The target is the head-tail connector protein from Latilactobacillus, possibly a single domain of it.

Target sequence: MELTNLKNKLAIDSDVFNSMWQLSLDAAEAMIQGAVGSQKPEFYEDNKLYEMAVVMLTDHFFKNRSATTTGNIKETPLGVQSIILQLKPAYRLFKGGGDFGADS

Starting nanobody, numbered sequentially along the chain: EVQLVESGGGLVQPGGSLRLSCTTSTSLFLISAMGWYRQAPGKQRELVASILSDGFAFYADSMKGRFTISRDNARNTVFLEMNNLTTEDTAVYYCNARLRKRRGLYYSYWGQGTQVTVSS

Here is the predicted structure of the unmutated complex.
């Protein structure tokens, strides 16, 4: 996801914290893809549920970085957890449905 | 192009500890996120822990506070300290590096993995 798109969805009009927003975005994408599946990144292309989870989790990480240096999935917003639960079986079908065995 | 070399795997008894290391060919300052993943036979590769360039770390819930990720920027090395290991922790452990590209895209680089076997 592009930082510009994230900022538009969150109504952020300042560039002062762009590096922290980018770090939070990188963390959010890594955590969601780590929880759902990381071997087939094309699953996430044009995926609106994934995009919604990324925006929500990025905002969560940005606002909580001043409060903690650690996190996990159970500490994320319930909306993010719900989307991850929905994405997991869809990812398995995507990977298994397009399963080339030797190419995984 | 980022080269990743994992080390520190091996055989350990249940309740034991291991420390994994991942050394990168590129400065850790250029890497947006470093991570440890694992894959048991017949299972999907799953996130274990990840650490950002500023030291923020996050963990999968299944690690239950037994694992600690850390980084040494001077040595371009990321560590995974694994404590109270069980047979369920038996897997190949992979190091991952994520680098930002322009326009919100990224490159993802993987090590070849290091085997961890927990057996009585």
């Amino acid at each position: 996801m592009e930082l510009t798109n994230l900022k538009n969805k969150l109504a952020i009009d300042s560039d002062v914290f762009n590096s922290m927003w980018q770090l939070s975005l990188d963390a959010a994408e890594a955590m969601i893809q780590g929880a759902v599946g990381s071997q087939k990144p094309e699953f996430y292309e044009d995926n609106k549920l994934y995009e919604m989870a990324v925006v929500m989790l990025t905002d969560h990480f940005f606002k909580n970085r001043s409060a903690t240096t650690t996190g996990n999935i159970k500490e994320t917003p319930l909306g993010v957890q719900s989307i991850i639960l929905q994405l997991k079986p869809a990812y398995r079908l995507f990977k298994g449905g397009g399963d080339f065995g030797a190419d995984s | 192009e980022v080269q990743l070399v994992e080390s520190g795997g091996g055989l350990v008894q249940p309740g034991g500890s291991l420390r994994l290391s991942c050394t990168t060919s590129t400065s850790l300052f250029l890497i947006s996120a470093m991570g440890w993943y694992r894959q048991a036979p017949g299972k999907q590769r799953e996130l274990v822990a990840s650490i950002l360039s500023d030291g923020f770390a996050f963990y999968a819930d299944s690690m239950k506070g037994r694992f600690t990720i850390s980084r040494d920027n001077a040595r371009n090395t990321v560590f995974l300290e694994m404590n109270n290991l069980t047979t369920e922790d038996t897997a190949v452990y992979y190091c991952n590096a994520r680098l930002r590209k322009r326009r919100g895209l990224y490159y993802s680089y993987w090590g070849q993995g290091t085997q961890v076997t927990v057996s009585s």

Every structure and binding outcome described here is a computational prediction rather than a measurement.

## Variant 1: Phe56 to Tyr

The first mutation changes Phe56 to Tyr in the binder's CDR2, where the phenyl ring packs against target residues Phe61, Arg65, Thr69 and Thr70. It is predicted to weaken binding, and the starting design remains the incumbent. The variant cannot be placed on the target with confidence. Tyrosine adds only a hydroxyl, so the site may lack either the room or a hydrogen-bond partner for it.

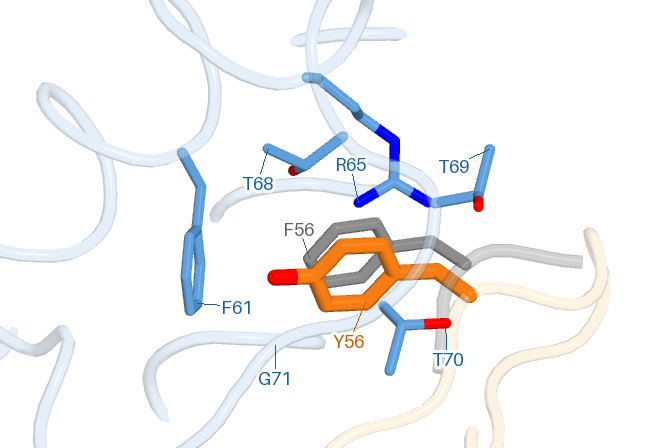
Phe56 to Tyr near target Phe61, Arg65 and Thr68 to Gly71, with the old side chain in gray, the new one in orange and the target's residues in blue. Throughout, dashed lines are the polar contacts of just the one model drawn; only those that persist from model to model count as bonds in the text.

## Variant 2: Phe58 to Tyr, Gly104 to Pro

In CDR2, Phe58 rests on the target's Ala30, Met31 and Gly71, while Gly104 in CDR3 makes a backbone hydrogen bond with target Met1. Changing Phe58 to Tyr and Gly104 to Pro brings a large predicted loss. No reliable pose emerges. Either mutation could be responsible, since one brings a hydroxyl to a largely nonpolar patch and the other constrains the loop's backbone.

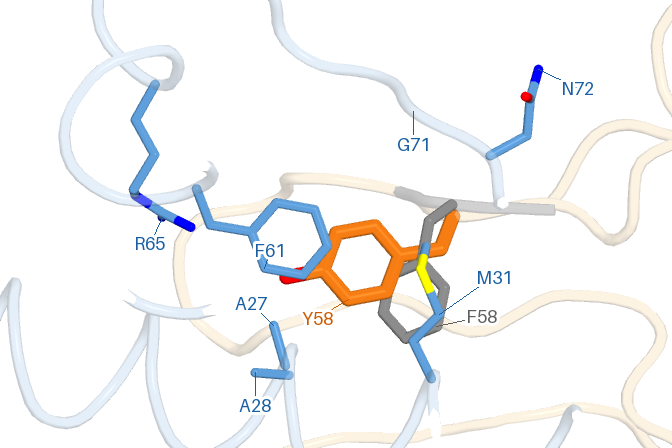
Phe58 to Tyr, laid onto the incumbent's pose, near target Ala27, Met31, Phe61 and Gly71.

## Variant 3: Phe56 to Leu, Gly104 to Arg

This variant changes Phe56 to Leu, beside the target's Phe61 and Arg65, and Gly104 to Arg, at the backbone link to target Met1. It scores far below the incumbent in the prediction, and its placement is uncertain. Leucine keeps the hydrophobicity but not the flat ring, and arginine adds bulk and charge where there was no side chain. Their effects cannot be separated.

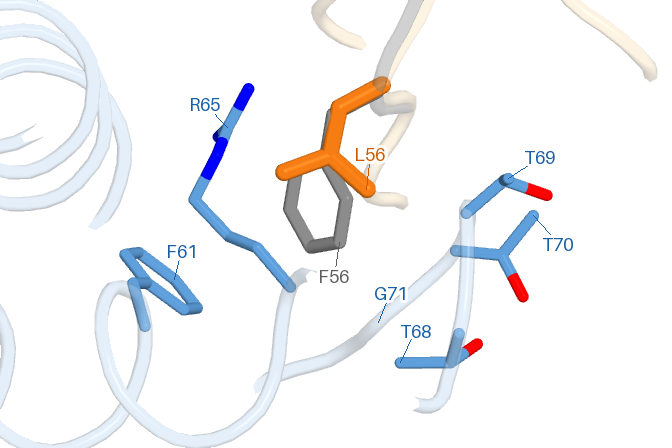
Phe56 to Leu, laid onto the incumbent's pose, near target Phe61, Arg65 and Thr68 to Gly71.

## Variant 4: Ser32 to Tyr, Arg103 to Lys

The binder's Ser32, in CDR1, touches target Asp26, and Arg103, in CDR3, lies against target Glu2. With Ser32 to Tyr and Arg103 to Lys, the modelled interface deteriorates sharply. No dependable complex is obtained. Lysine preserves the positive charge, which makes crowding by the much larger tyrosine a plausible cause, though an unproven one.

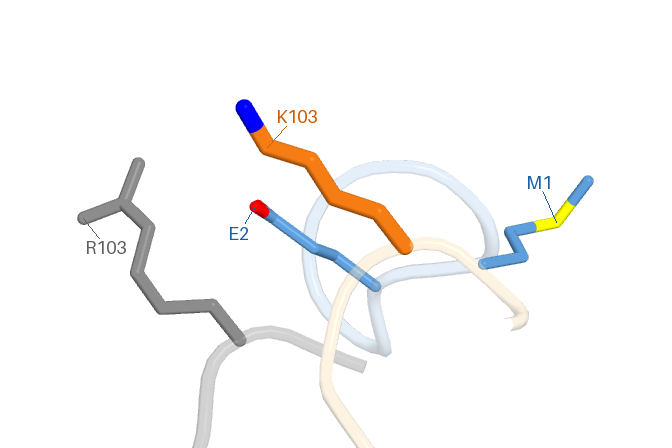
Arg103 to Lys, laid onto the incumbent's pose, beside target Met1 and Glu2.

## Variant 5: Asp54 to Asn, Phe56 to Met

Two CDR2 mutations come together here, Asp54 to Asn and Phe56 to Met. The aspartate touches target Leu23 and forms a salt bridge with target Arg65, against which the phenylalanine also packs. The pair is predicted to be very harmful, leaving no trustworthy pose. Losing both the charge and the ring may undo the hold on Arg65, although either alone might suffice.

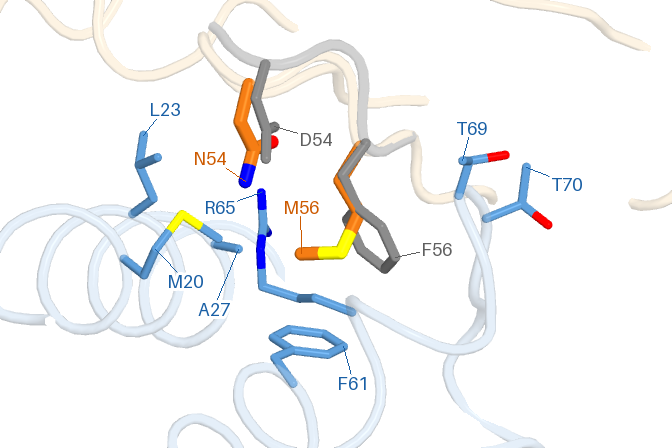
Asp54 to Asn and Phe56 to Met, laid onto the incumbent's pose, near target Leu23, Phe61 and Arg65.

## Variant 6: Ala57 to Pro, Arg103 to Leu

The backbone of Ala57, in CDR2, hydrogen-bonds to that of the target's Thr69 and Gly71, and Arg103 contacts target Glu2. Mutating Ala57 to Pro and Arg103 to Leu is predicted to weaken binding greatly. The binder's position is left unresolved. Proline has no amide hydrogen and could disrupt the backbone pairing, while leucine removes a positive charge beside a glutamate.

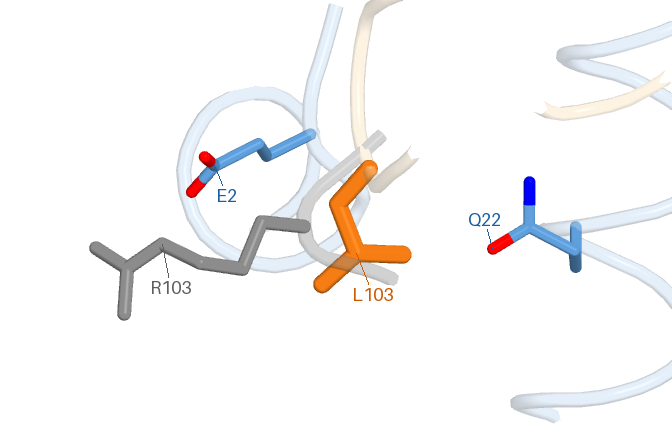
Arg103 to Leu near target Glu2 and Gln22.

## Variant 7: Ala57 to Ser

A single mutation, Ala57 to Ser, revisits the backbone pairing with target Thr69 and Gly71. It is predicted to strengthen binding, and the variant becomes the incumbent. Serine keeps the same hydrogen bonds, as expected of a small residue that retains its amide hydrogen. The unchanged contacts do not explain the gain.

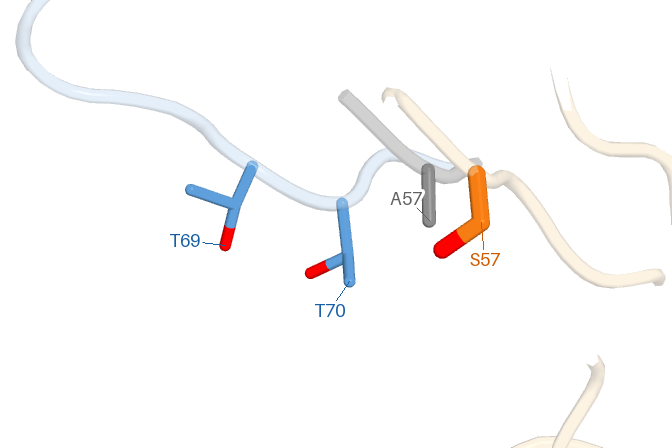
Ala57 to Ser beside target Thr69 and Thr70.

## Variant 8: Leu52 to Gln

In the incumbent, which now carries Ser57, Leu52 of CDR2 sits against Asp26 and Ala27 on a target helix. Changing Leu52 to Gln gives a predicted loss. The variant has no convincing pose, perhaps because a polar amide is a poor substitute for leucine's hydrocarbon against the methyl group of Ala27.

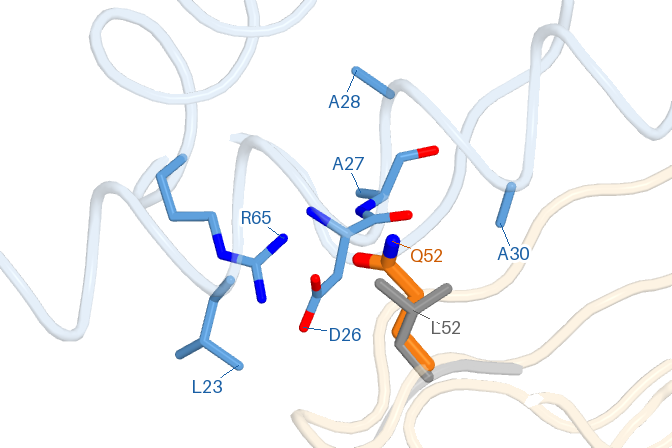
Leu52 to Gln, laid onto the incumbent's pose, near target Leu23, Asp26, Ala27 and Ala30.

## Variant 9: Tyr59 to Gly, Tyr107 to Val

The mutations are Tyr59 to Gly in CDR2 and Tyr107 to Val in CDR3. The first tyrosine makes a backbone hydrogen bond with target Gly71, whereas the second has no consistent contact with the target. The modelled interface improves, and both mutations are carried forward in the new incumbent.

Gly59 only grazes Gly71, and Val107 likewise makes no steady contact. The gains appear elsewhere: the binder's Ser32 and Tyr106 pack against target Asp26, and its framework residue Asp61 hydrogen-bonds to target Asn72. Removing the rings may let the loops settle differently, but neither mutation can be credited alone.

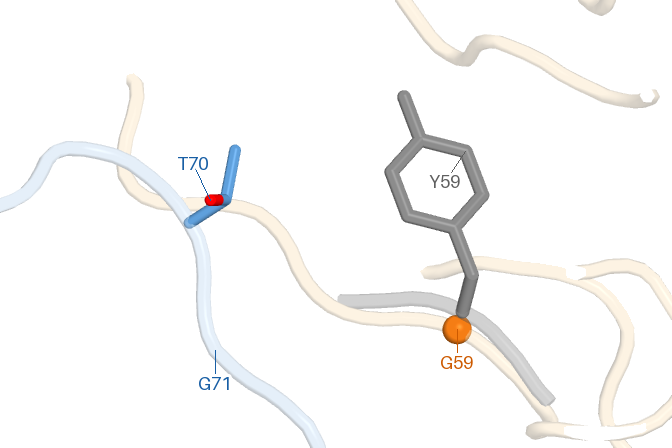
Tyr59 to Gly beside target Thr70 and Gly71.

## Variant 10: Phe56 to Thr, Tyr106 to His

Phe56 now contacts target Ala27, Phe61, Arg65 and Thr69 to Gly71, while Tyr106, in CDR3, hydrogen-bonds to target Asp26 and packs against both it and Glu29. The combination of Phe56 to Thr and Tyr106 to His is predicted to be severely harmful.

The binder adopts a different pose, with Thr56 on the target's Ser19 and Leu23 and His106 merely brushing its Met1, Glu2, Glu29 and Gln33. The smaller side chains probably cannot sustain the former contacts, though their shares of the loss are unknown.

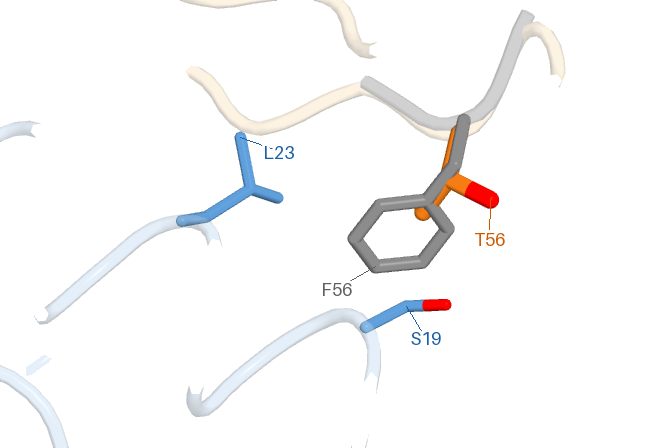
Phe56 to Thr, with the incumbent laid onto the variant's pose, near target Ser19 and Leu23.

## Variant 11: Gly104 to Pro

Gly104 to Pro is now made alone, at the backbone hydrogen bond to target Met1. The predicted complex scores below the incumbent. That bond disappears, and Pro104 only skims target Glu45. The binder also loses the packing of Arg103 on target Glu2 and of Tyr106 on target Asp26, which suggests that proline's restricted backbone reshapes this stretch of CDR3.

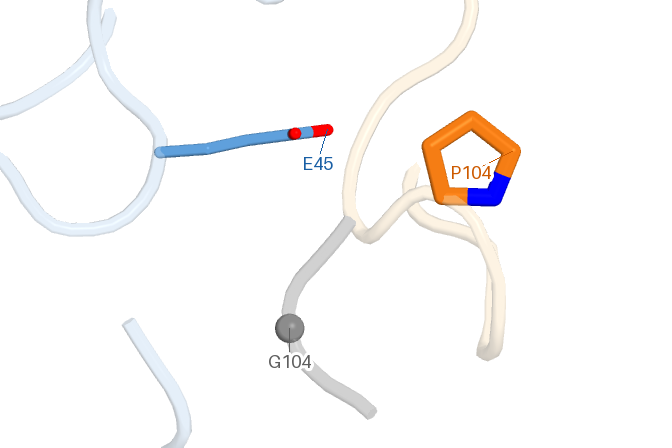
Gly104 to Pro, with the incumbent laid onto the variant's pose, near target Glu45.

## Variant 12: Phe56 to Leu, Arg103 to Thr

Here Phe56 to Leu replaces the ring lying against the target's Phe61, Arg65 and neighboring loop, and Arg103 to Thr shortens the side chain touching target Glu2. A large predicted loss follows, without a credible pose. Both variants containing Leu56 fare poorly, consistent with a need for phenylalanine's shape, but each carries a second mutation.

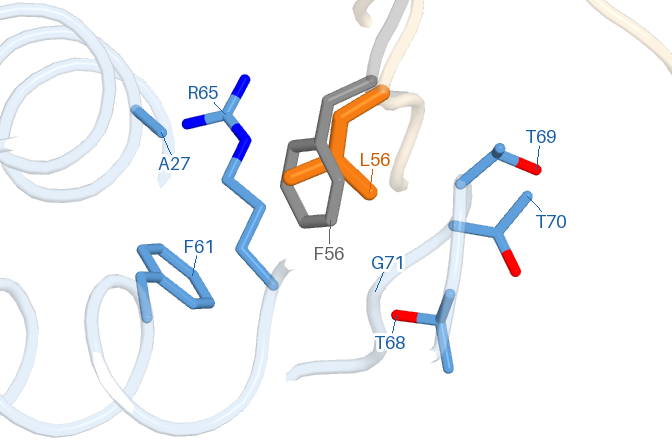
Phe56 to Leu, laid onto the incumbent's pose, near target Ala27, Phe61, Arg65 and Thr68 to Gly71.

## Variant 13: Asp54 to Asn

Asp54 to Asn, made on its own, alters the residue that touches target Leu23 and pairs with target Arg65. It is predicted to weaken binding markedly, and no pose can be assigned with confidence. Asparagine is nearly the same size as aspartate but neutral, so the lost salt bridge is the likely cause. This mutation could also account for the result of variant 5.

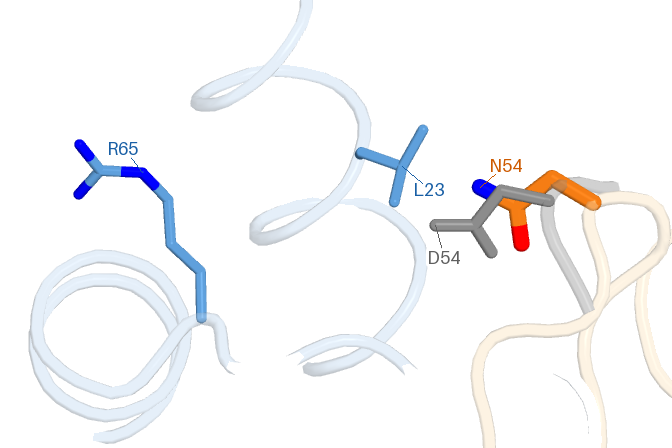
Asp54 to Asn beside target Leu23 and Arg65.

## Variant 14: Phe58 to His

The mutation Phe58 to His exchanges the ring that covers target Ala30, Met31 and Gly71. The modelled interface deteriorates badly, and the binder's placement becomes unreliable. Histidine is aromatic but smaller and more polar, which probably suits this nonpolar surface poorly.

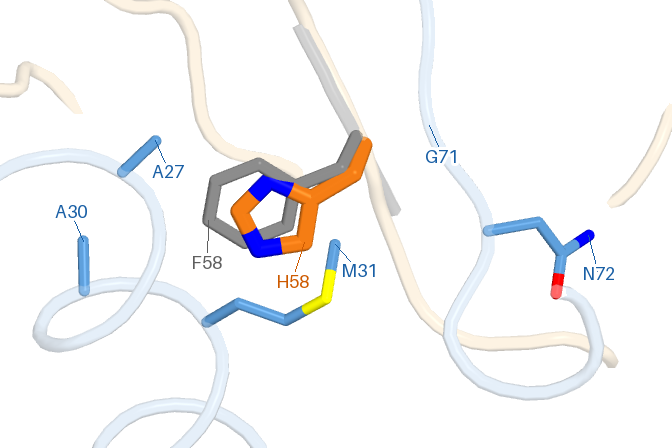
Phe58 to His, laid onto the incumbent's pose, near target Ala27, Ala30, Met31 and Gly71.

## Variant 15: Phe58 to Pro

At the same contact with target Ala30, Met31 and Gly71, the next variant changes Phe58 to Pro. Its prediction scores far below the incumbent and again offers no reliable pose. Proline is largely nonpolar, but it lacks the ring's reach and may distort the backbone. Taken with the histidine and tyrosine variants, this suggests that the site favors a large ring without polar groups.

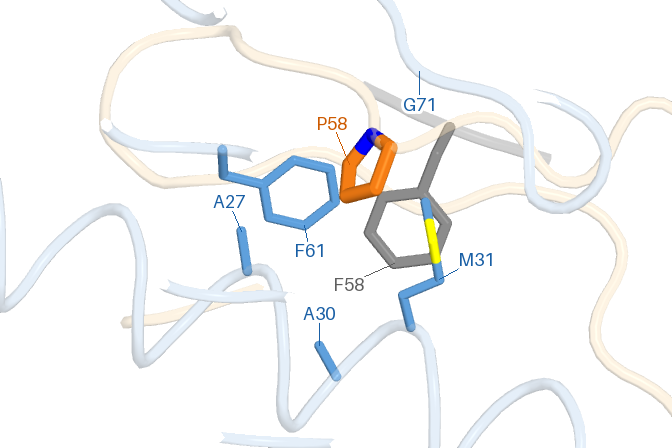
Phe58 to Pro, laid onto the incumbent's pose, near target Ala27, Ala30, Met31 and Phe61.

## Variant 16: Ser32 to Thr

Ser32 to Thr adds a methyl group to the CDR1 residue touching target Asp26. The mutation is predicted to be helpful, and the variant replaces the incumbent.

Thr32 still packs on Asp26, but the pose shifts. The binder's Leu47 gains a backbone hydrogen bond with target Gly34, Leu52 reaches target Leu23, and Phe58 reaches target Ala27. Meanwhile, framework residues Tyr37 and Arg45 lose their contacts with target Ser38 and Gln39, respectively. A small increase in bulk may reseat the binder favorably along the helix, whereas tyrosine may have been too large.

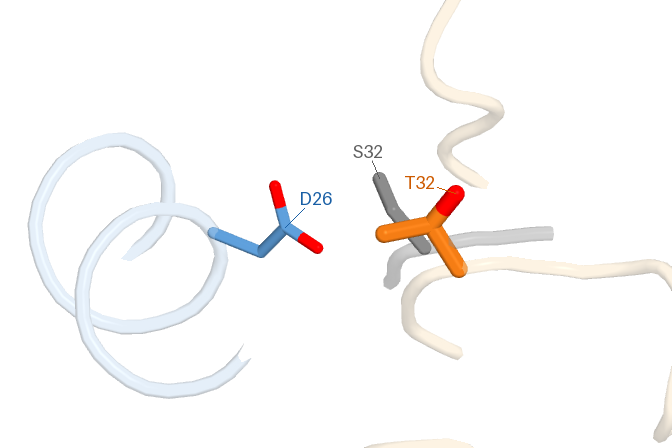
Ser32 to Thr beside target Asp26.

## What the predictions favor

The best design is variant 16, which combines Ser32 to Thr, Ala57 to Ser, Tyr59 to Gly and Tyr107 to Val. It is predicted to bind far better than the starting nanobody, although its modelled interface is only moderately confident.

Final sequence: EVQLVESGGGLVQPGGSLRLSCTTSTSLFLITAMGWYRQAPGKQRELVASILSDGFSFGADSMKGRFTISRDNARNTVFLEMNNLTTEDTAVYYCNARLRKRRGLYVSYWGQGTQVTVSS

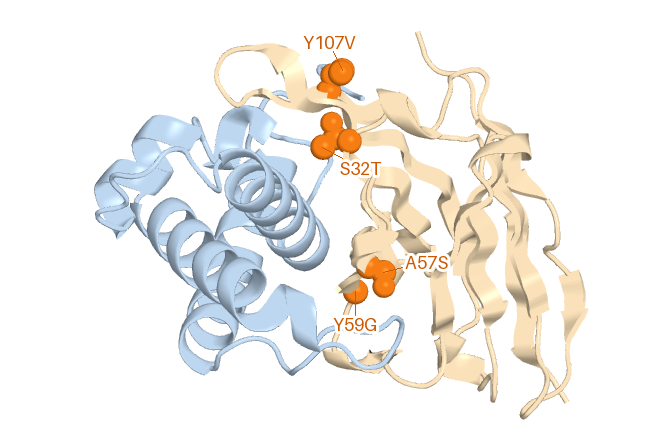
The final complex, with the target in pale blue, the binder in pale orange and the side chains that differ from the start as orange spheres.

The predictions favor a binder whose CDR2 covers the nonpolar face of the target's helices and pairs with its Arg65. In the final model, Leu52 lies on target Leu23 and Ala27, Phe56 on Ala27, Phe61, Arg65 and Thr68, and Phe58 on Ala27, Ala30 and Met31. Asp54 supplies the negative charge opposite Arg65. Single mutations support keeping all four residues.

The target's acidic Asp26 and Glu29 appear to suit hydrogen-bond donors and positive charge. The binder's Tyr106 bonds to both, Arg100 forms a salt bridge with Asp26, and the compact Thr32 packs beside it. At the margins, Gly104 bonds to target Met1, Leu47 to target Gly34 and Asp61 to target Thr76. Serine is favored over alanine at binder position 57, and the tyrosines at 59 and 107 seem dispensable. Arg103 is never changed alone, so its role remains open.

The changes to avoid, according to these predictions, are polar replacements at binder positions 52, 56 and 58, loss of the charge at 54, and proline at 58 or 104.